# Side-chain changes in a minibinder against a YlxR domain-containing protein

The target was a YlxR domain-containing protein from the Terrabacteria group.

Target sequence: MEPVRTCIGSRRRAPRSSLLRVVALGDGRVVADPKAVMPGRGAWLTPTVDAYELAVKRRAFRRALRLDREPDTSSVLEYLQGLTAAPASERPDTTEQAERLMDN

Starting binder sequence: SNEKILFKILKKIDNLSDKQLDKLMQVIHDLYVKGKFSAKEFKKELKKVLKDDPELYKFIVKIYDEGDEENRGYYFNQIQDYANDILLARQ

Folding the sequences together gives this model.
């Protein structure tokens, strides 16, 4: 028995495991939270660019995350694009921005 | 155990009014995100919000009392997100 959530883009309910959690940071950005452990208000999105674009068109990120202003959601798009562009690699965690490019 | 308690919480959340959902989310946000409440203050505020459903109050308090900091955060994320999901679905 798995909890369901509503995709903020499509407004369809789906099993939680099939959706991507996104979290508002306090600085106006929204980021992907694939492990669902980041603190803060979260919303859930079908992990496709189409659902992301629909959510942007509907201003769903701002509404769902209860924000005063339209957030910067670009890192969510980058995460989603990495899923489709990285065939069988460990790349999803290697997006150069927030990942430890210099780490070891 | 806590996963089963979580399911019971989510089923009861389905039946809360919009006003109750908003207040529940605020109390959880004040505790977990802002660190605003002591344990006693949290339980007091939660009890006010859930005065009409003492079982739901007990389930949420059980998650709070039995969780360590990381487990507590995960489960409160799930509760808060689900309450928000219900609100969004009703709009």
């Amino acid at each position: 028995m798995e909890p369901v959530r509503t995709c903020i883009g499509s407004r369809r309910r789906a099993p939680r495991s099939s959706l991507l959690r996104v979290v508002a940071l306090g600085d106006g950005r929204v980021v992907a939270d694939p492990k669902a452990v980041m603190p803060g208000r979260g919303a859930w999105l079908t992990p496709t660019v189409d659902a992301y674009e629909l959510a942007v068109k509907r201003r769903a990120f701002r509404r769902a995350l209860r924000l005063d202003r339209e957030p910067d959601t670009s890192s969510v798009l980058e995460y989603l694009q990495g899923l489709t562009a990285a065939p069988a690699s460990e790349r999803p965690d290697t997006t150069e921005q927030a990942e430890r490019l210099m780490d070891n | 155990s806590n996963e089963k308690i979580l399911f019971k919480i989510l089923k009861k959340i389905d039946n809360l009014s919009d006003k109750q959902l908003d207040k529940l989310m605020q109390v959880i946000h004040d505790l977990y995100v802002k660190g605003k409440f002591s344990a006693k203050e949290f339980k007091k505020e939660l009890k006010k919000v859930l005065k009409d459903d003492p079982e739901l109050y007990k389930f949420i308090v059980k998650i709070y009392d039995e969780g360590d900091e990381e487990n507590r955060g995960y489960y409160f994320n799930q509760i808060q997100d689900y309450a928000n999901d219900i609100l969004l679905a009703r709009q």

All structures here were computed rather than measured, so every effect on binding should be read as a prediction.

## Helix 5 and outlying binder positions

Trial 1 applied E3D/Q91W to the starting binder, the first template. Neither Glu3 in helix 1 nor the terminal Gln91 had assignable contacts, because the template could not be placed reliably on the target. It would seem that the pair lowered predicted affinity. The variant's position was also uncertain, so contacts offered no explanation.

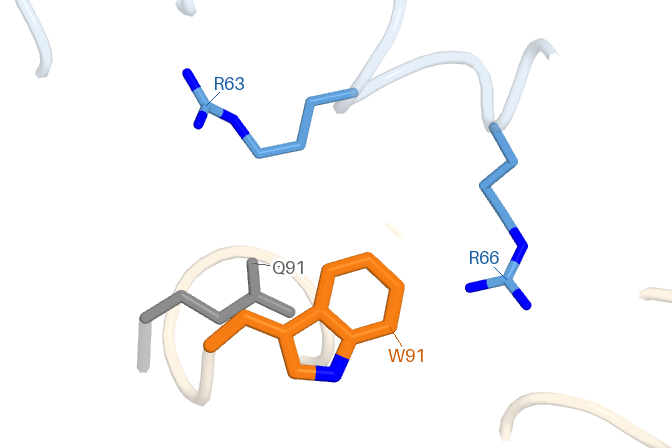
Q91W beside target Arg63 and Arg66, with the old side chain in gray, the new one in orange and target residues in blue. In every panel, a dashed line is a polar contact in that particular model; the text goes by what most predictions agree on, which may be fewer bonds.

Trial 2, D81E/Y82N, lengthened an acid and removed an aromatic ring in helix 5, where neither had a defined partner. In this variant, the binder's modeled hold on the target was weaker. No dependable binding arrangement emerged.

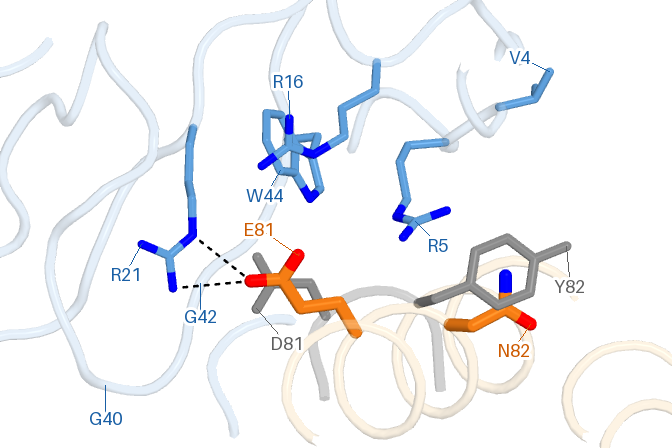
D81E/Y82N with target residues including Arg5, Arg21, Gly42 and Trp44.

Trial 3, D22G/D81N, removed negative charges from helices 2 and 5, again at positions with unknown contacts. Our model estimated that the changes diminished binding. Losing acids may be costly against an arginine-rich target, but the placement was too doubtful to confirm this.

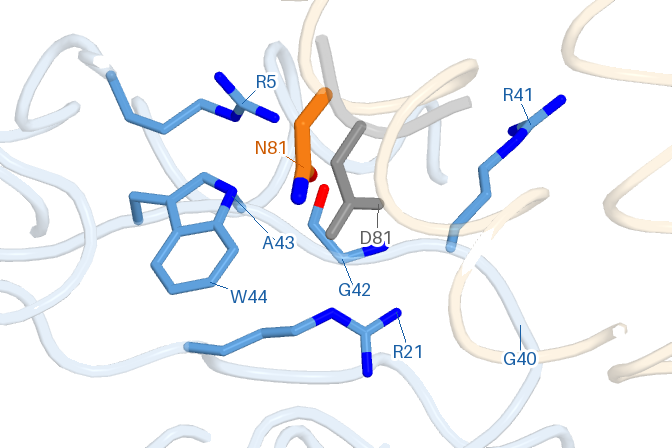
D81N with target residues including Arg21, Gly42 and Trp44.

Trial 4, D85I/L88K, replaced an acid with a hydrophobic residue and a leucine with a base, at helix 5 positions without established partners. Predicted affinity appeared to fall. The complex remained ill defined, leaving the cause open.

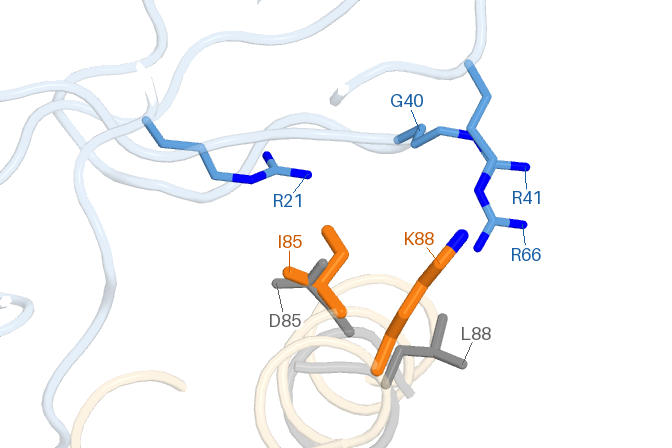
D85I/L88K near target Arg21, Gly40, Arg41 and Arg66, with the old binder laid onto the new pose.

Trial 5, Q78F/N84D, exchanged two helix 5 amides, their contacts unknown, for an aromatic ring and an acid. The variant's computed grip was weaker, and it too lacked a trustworthy position on the target.

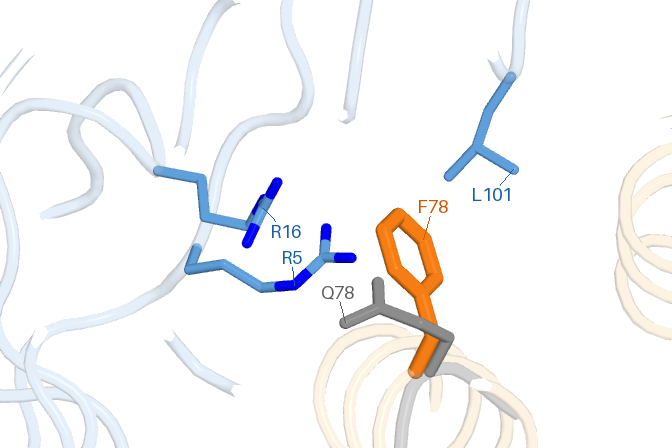
Q78F near target Arg5, Arg16 and Leu101, with the old binder laid onto the new pose.

Trial 6, Y82L/Q91Y, removed a tyrosine from helix 5 and added one at the chain end; neither original residue had a known partner. The model estimated that binding declined, without yielding a structure firm enough to say why.

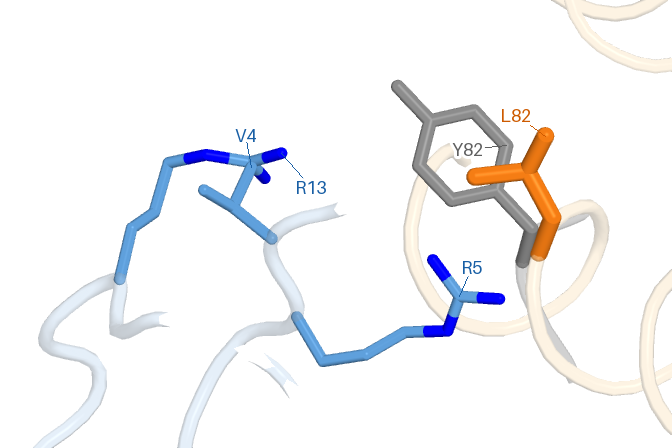
Y82L with target Val4, Arg5 and Arg13.

Trial 7, N77D/Q78E, turned neighboring amides with unresolved contacts into acids of similar shape. This seemed to leave predicted affinity lower, and the placement stayed uncertain. Extra negative charge was apparently not sufficient in itself, and the starting binder remained the template.

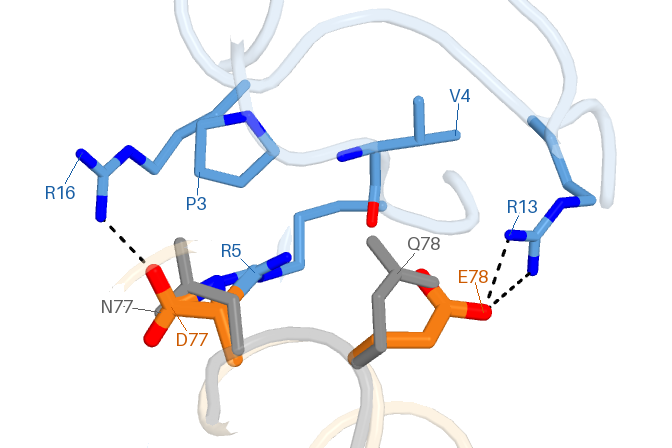
N77D/Q78E near target residues including Arg5, Arg13 and Arg16, with the old binder laid onto the new pose.

Trial 8, K12H/D85E, altered Lys12 in helix 1 and Asp85 in helix 5, neither with assignable contacts. In this variant, the predicted hold was far stronger, and it became the template. The binder now occupied a well-defined site, where its Glu85 lay against target Thr6 and hydrogen-bonded to that residue's side chain and backbone. The extra methylene plausibly let the carboxylate reach donors that aspartate could not. Binder His12 had no lasting contact, which made D85E the likelier contributor, although the changes were not tested separately.

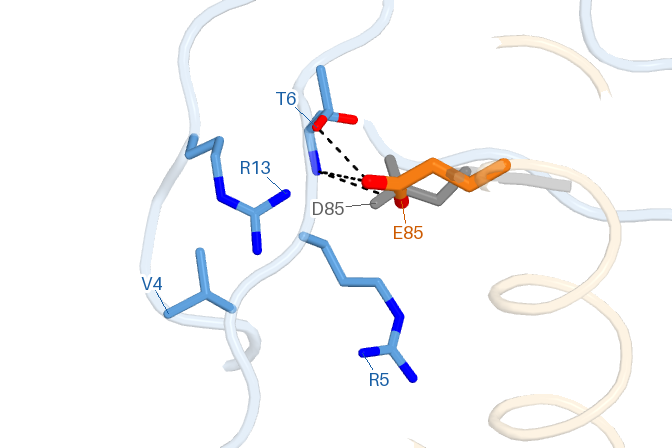
D85E with target Val4, Arg5, Thr6 and Arg13.

## Around target Pro39 and Arg66

Trial 9 introduced Y32H/G35K. Binder Tyr32, in helix 2, only grazed target Pro39, while Gly35 in the following loop had no regular partner. Our model estimated that the pair boosted binding, and both changes were carried forward. The new His32 rested against target Pro39, whereas binder Lys35 stayed unengaged. The smaller ring may have fitted the proline better, though an effect of lysine on the binder's loop could not be excluded.

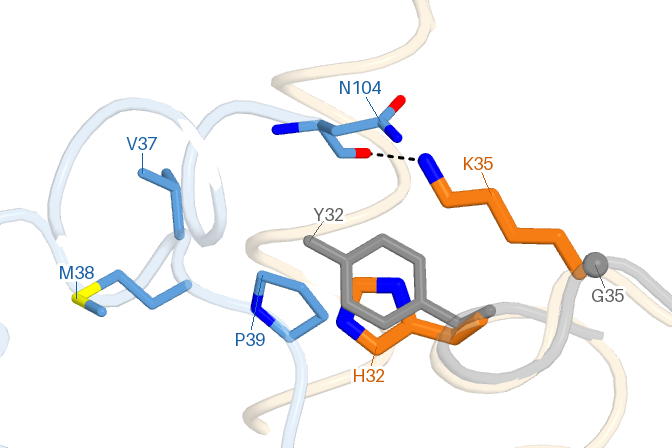
Y32H/G35K with target Val37, Met38, Pro39 and Asn104.

Trial 10 made K11E/L87A. Binder Lys11 had no persistent contact, and Leu87 merely brushed target Arg66. It would seem that predicted affinity stayed about where it was, so the template was kept. The replacements were similarly uninvolved, although binder Phe7 gained contact with target Glu2. Tolerance of both a charge reversal and a truncation suggested that these positions were peripheral.

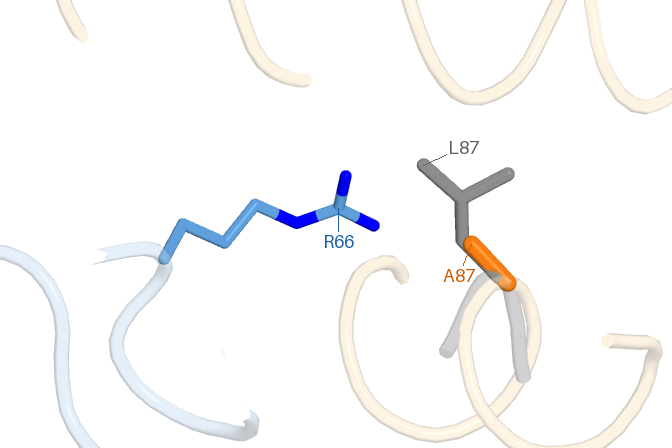
L87A beside target Arg66.

Trial 11 tested E70Y/N84E in helix 5. Binder Glu70 lay against target Val37, while Asn84 hydrogen-bonded to the backbone of target Ala64 and leaned on target Arg66. The variant's modeled hold was weaker, and it was set aside. The new Tyr70 kept the valine contact, and binder Glu84 and Asp22 formed salt bridges with target Arg66, but the backbone bond disappeared. An amide can donate a hydrogen bond to a carbonyl and a carboxylate cannot, so the salt bridges may have been poor compensation. The tyrosine could also have contributed.

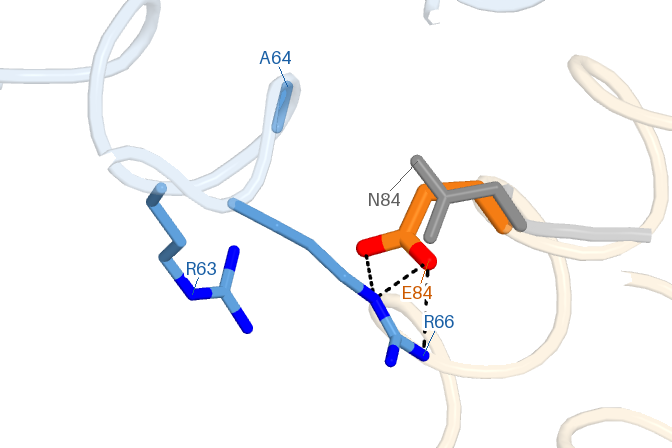
N84E with target Arg63, Ala64 and Arg66.

## Helix 1 and the ends of helix 5

Trial 12 combined F7L/G73A. Binder Phe7 sat against target Met1, and Gly73 scarcely reached target Ala36. The model estimated that binding improved, and this variant became the template. Leu7 contacted both Met1 and Pro3 of the target, while Ala73 settled against target Val37 as binder Glu70 drew back from it. Leucine may have suited the target's N-terminus better, and alanine offered both a methyl group for packing and a greater helix propensity than glycine. Either change could have produced the gain.

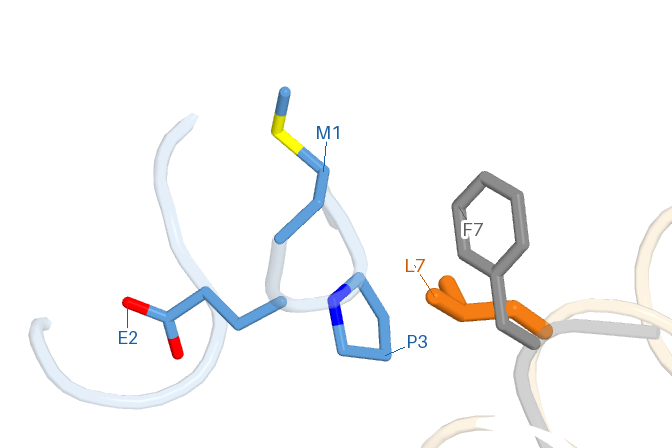
F7L with target Met1, Glu2 and Pro3.

Trial 13 made N71A/L87V. Binder Asn71 had no stable partner, and Leu87 skimmed target Arg66. Computed affinity appeared essentially unaltered, and the template stood. Ala71 met target Leu101, Val87 still only skimmed target Arg66, and binder Asp22 formed a salt bridge with that arginine. These added contacts brought no evident net benefit.

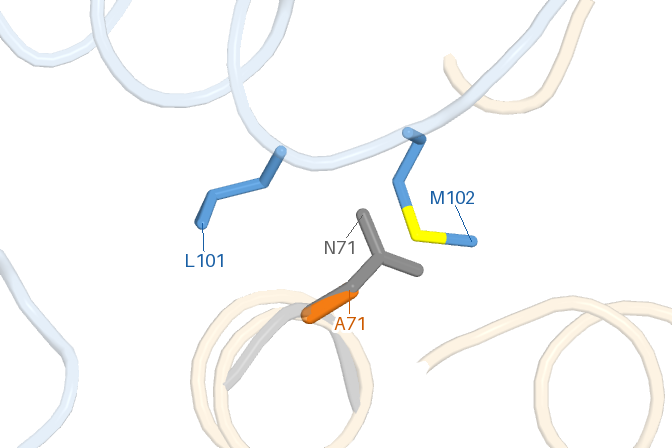
N71A near target Leu101 and Met102, with the old binder laid onto the new pose.

## Helix 5 and the target's strands

Trial 14 introduced Q78N/D81Y. Binder Gln78 hydrogen-bonded to target Arg5, partly through backbone atoms, and rested on target Trp44. Binder Asp81 formed a salt bridge with target Arg21 and nestled against target Gly42 and Trp44, hydrogen-bonding to the glycine backbone and the tryptophan. The variant's predicted hold was far weaker, and it was discarded. It could no longer be placed reliably. A bulky, neutral ring probably could not replace the enclosed carboxylate, and the shorter amide may have fallen short of its partners.

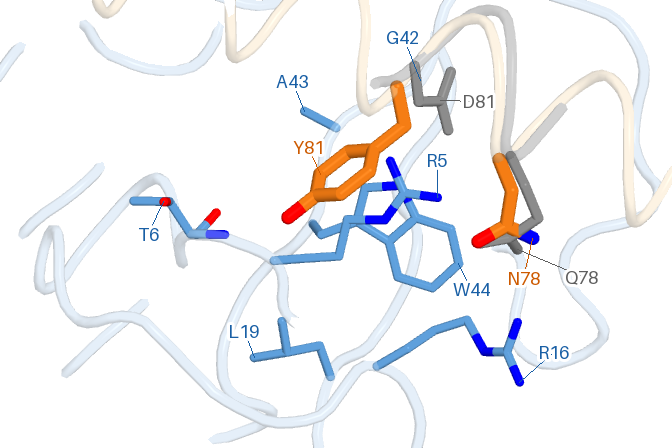
Q78N/D81Y near target residues including Arg5, Gly42 and Trp44, with the variant laid onto the earlier design's pose.

Trial 15 tested L7F/Y82M. Binder Leu7 touched target Met1 and Pro3, and Tyr82 lay along target Arg5. Our model estimated that the pair greatly diminished binding, so neither change was kept. Phe7 retained only the methionine contact, Met82 still touched target Arg5, and binder Glu70 returned to target Val37. Because earlier templates had bound in the model with Phe7, the size of the drop cast suspicion on Y82M, which removed a ring capable of cation–π interaction with arginine. That change was not isolated, however.

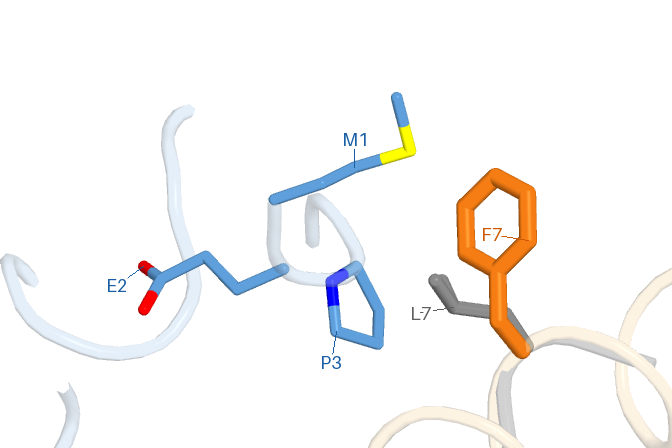
L7F with target Met1, Glu2 and Pro3.

Trial 16 made V33I/E85Y. Binder Val33 contacted target Pro39 and Gly40, and Glu85 bonded to the side chain and backbone of target Thr6. It would seem that the changes left predicted affinity lower, and the template was retained. Ile33 kept the same partners, and Tyr85 touched and hydrogen-bonded to the threonine but missed its backbone. Binder His32 also lost its packing with target Pro39, and binder Asn77 its bond to target Arg21. The larger side chains may have nudged the binder out of register.

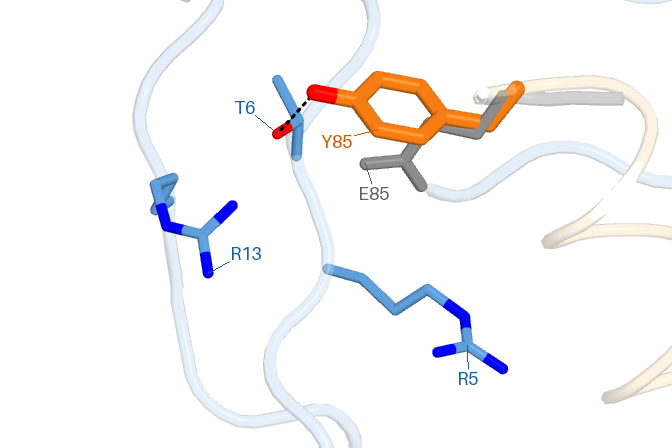
E85Y with target Arg5, Thr6 and Arg13.

Trial 17 combined E70A/D81E. Binder Glu70 made only glancing contact with target Val37, whereas Asp81 engaged target Arg21, Gly42 and Trp44. In this variant, the modeled hold was much weaker, and the template stayed. Glu81 kept those partners and added a backbone hydrogen bond with target Arg5, which also gained a salt bridge to binder Glu85. However, binder Gln78 traded its bonds to target Arg5 for bonding to target Arg16, and binder His32 lost its packing with target Pro39. The longer acid probably preserved its own interactions at its neighbors' expense, although E70A may have shared the cost.

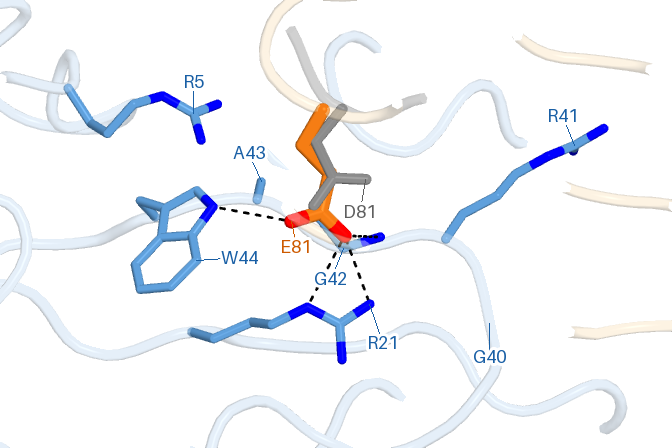
D81E with target residues including Arg5, Arg21, Gly42 and Trp44.

## The interface as a whole

The best design was the template from trial 12, which carried F7L/K12H/Y32H/G35K/G73A/D85E and was predicted to bind far better than the starting binder.

Final binder sequence: SNEKILLKILKHIDNLSDKQLDKLMQVIHDLHVKKKFSAKEFKKELKKVLKDDPELYKFIVKIYDEGDEENRAYYFNQIQDYANEILLARQ

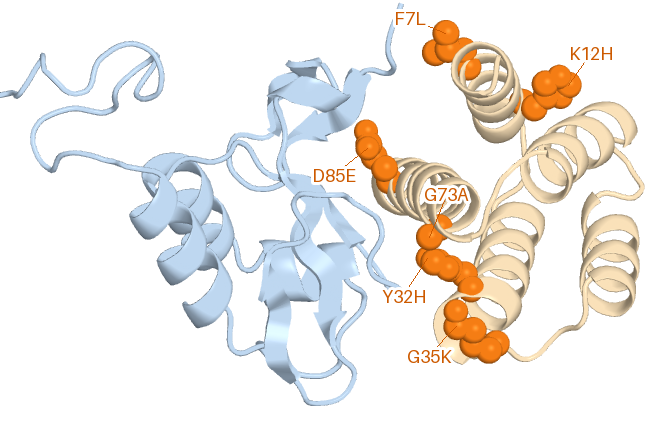
The final complex, with the target in pale blue, the binder in pale orange and the side chains that differ from the start as orange spheres.

The predictions favored a polar face on helix 5, matched to the target's arginines and exposed backbone. At its center was the short acid Asp81, engaging target Arg21, Gly42 and Trp44, while the longer Glu85 reached target Thr6. Amides were preferred around them: Asn77 for target Arg21 and the backbone of target Ala36 and Met38, Gln78 for target Arg5, and Asn84 for target Ala64 and Arg66. An aromatic Tyr82 lay beside target Arg5. Since all changes came in pairs, these individual preferences remained inferences.

Around this core, the models favored modestly sized packing groups: Leu7 at target Met1 and Pro3, His32 and Val33 at target Pro39, and Ala73 at target Val37. Binder Glu3 and Tyr74 made polar contacts with target Arg16, Leu10 covered target Pro3, and Leu88 covered target Arg63 and Ala64. Binder positions 11, 71 and 87 appeared tolerant.

The predictions argued against lengthening or neutralizing binder Asp81, converting the interface amides to acids, removing the ring at position 82, or adding bulk at positions 33 and 85 together. They favored side chains of a length and polarity that preserved hydrogen bonds to the target's backbone over the simple addition of salt bridges.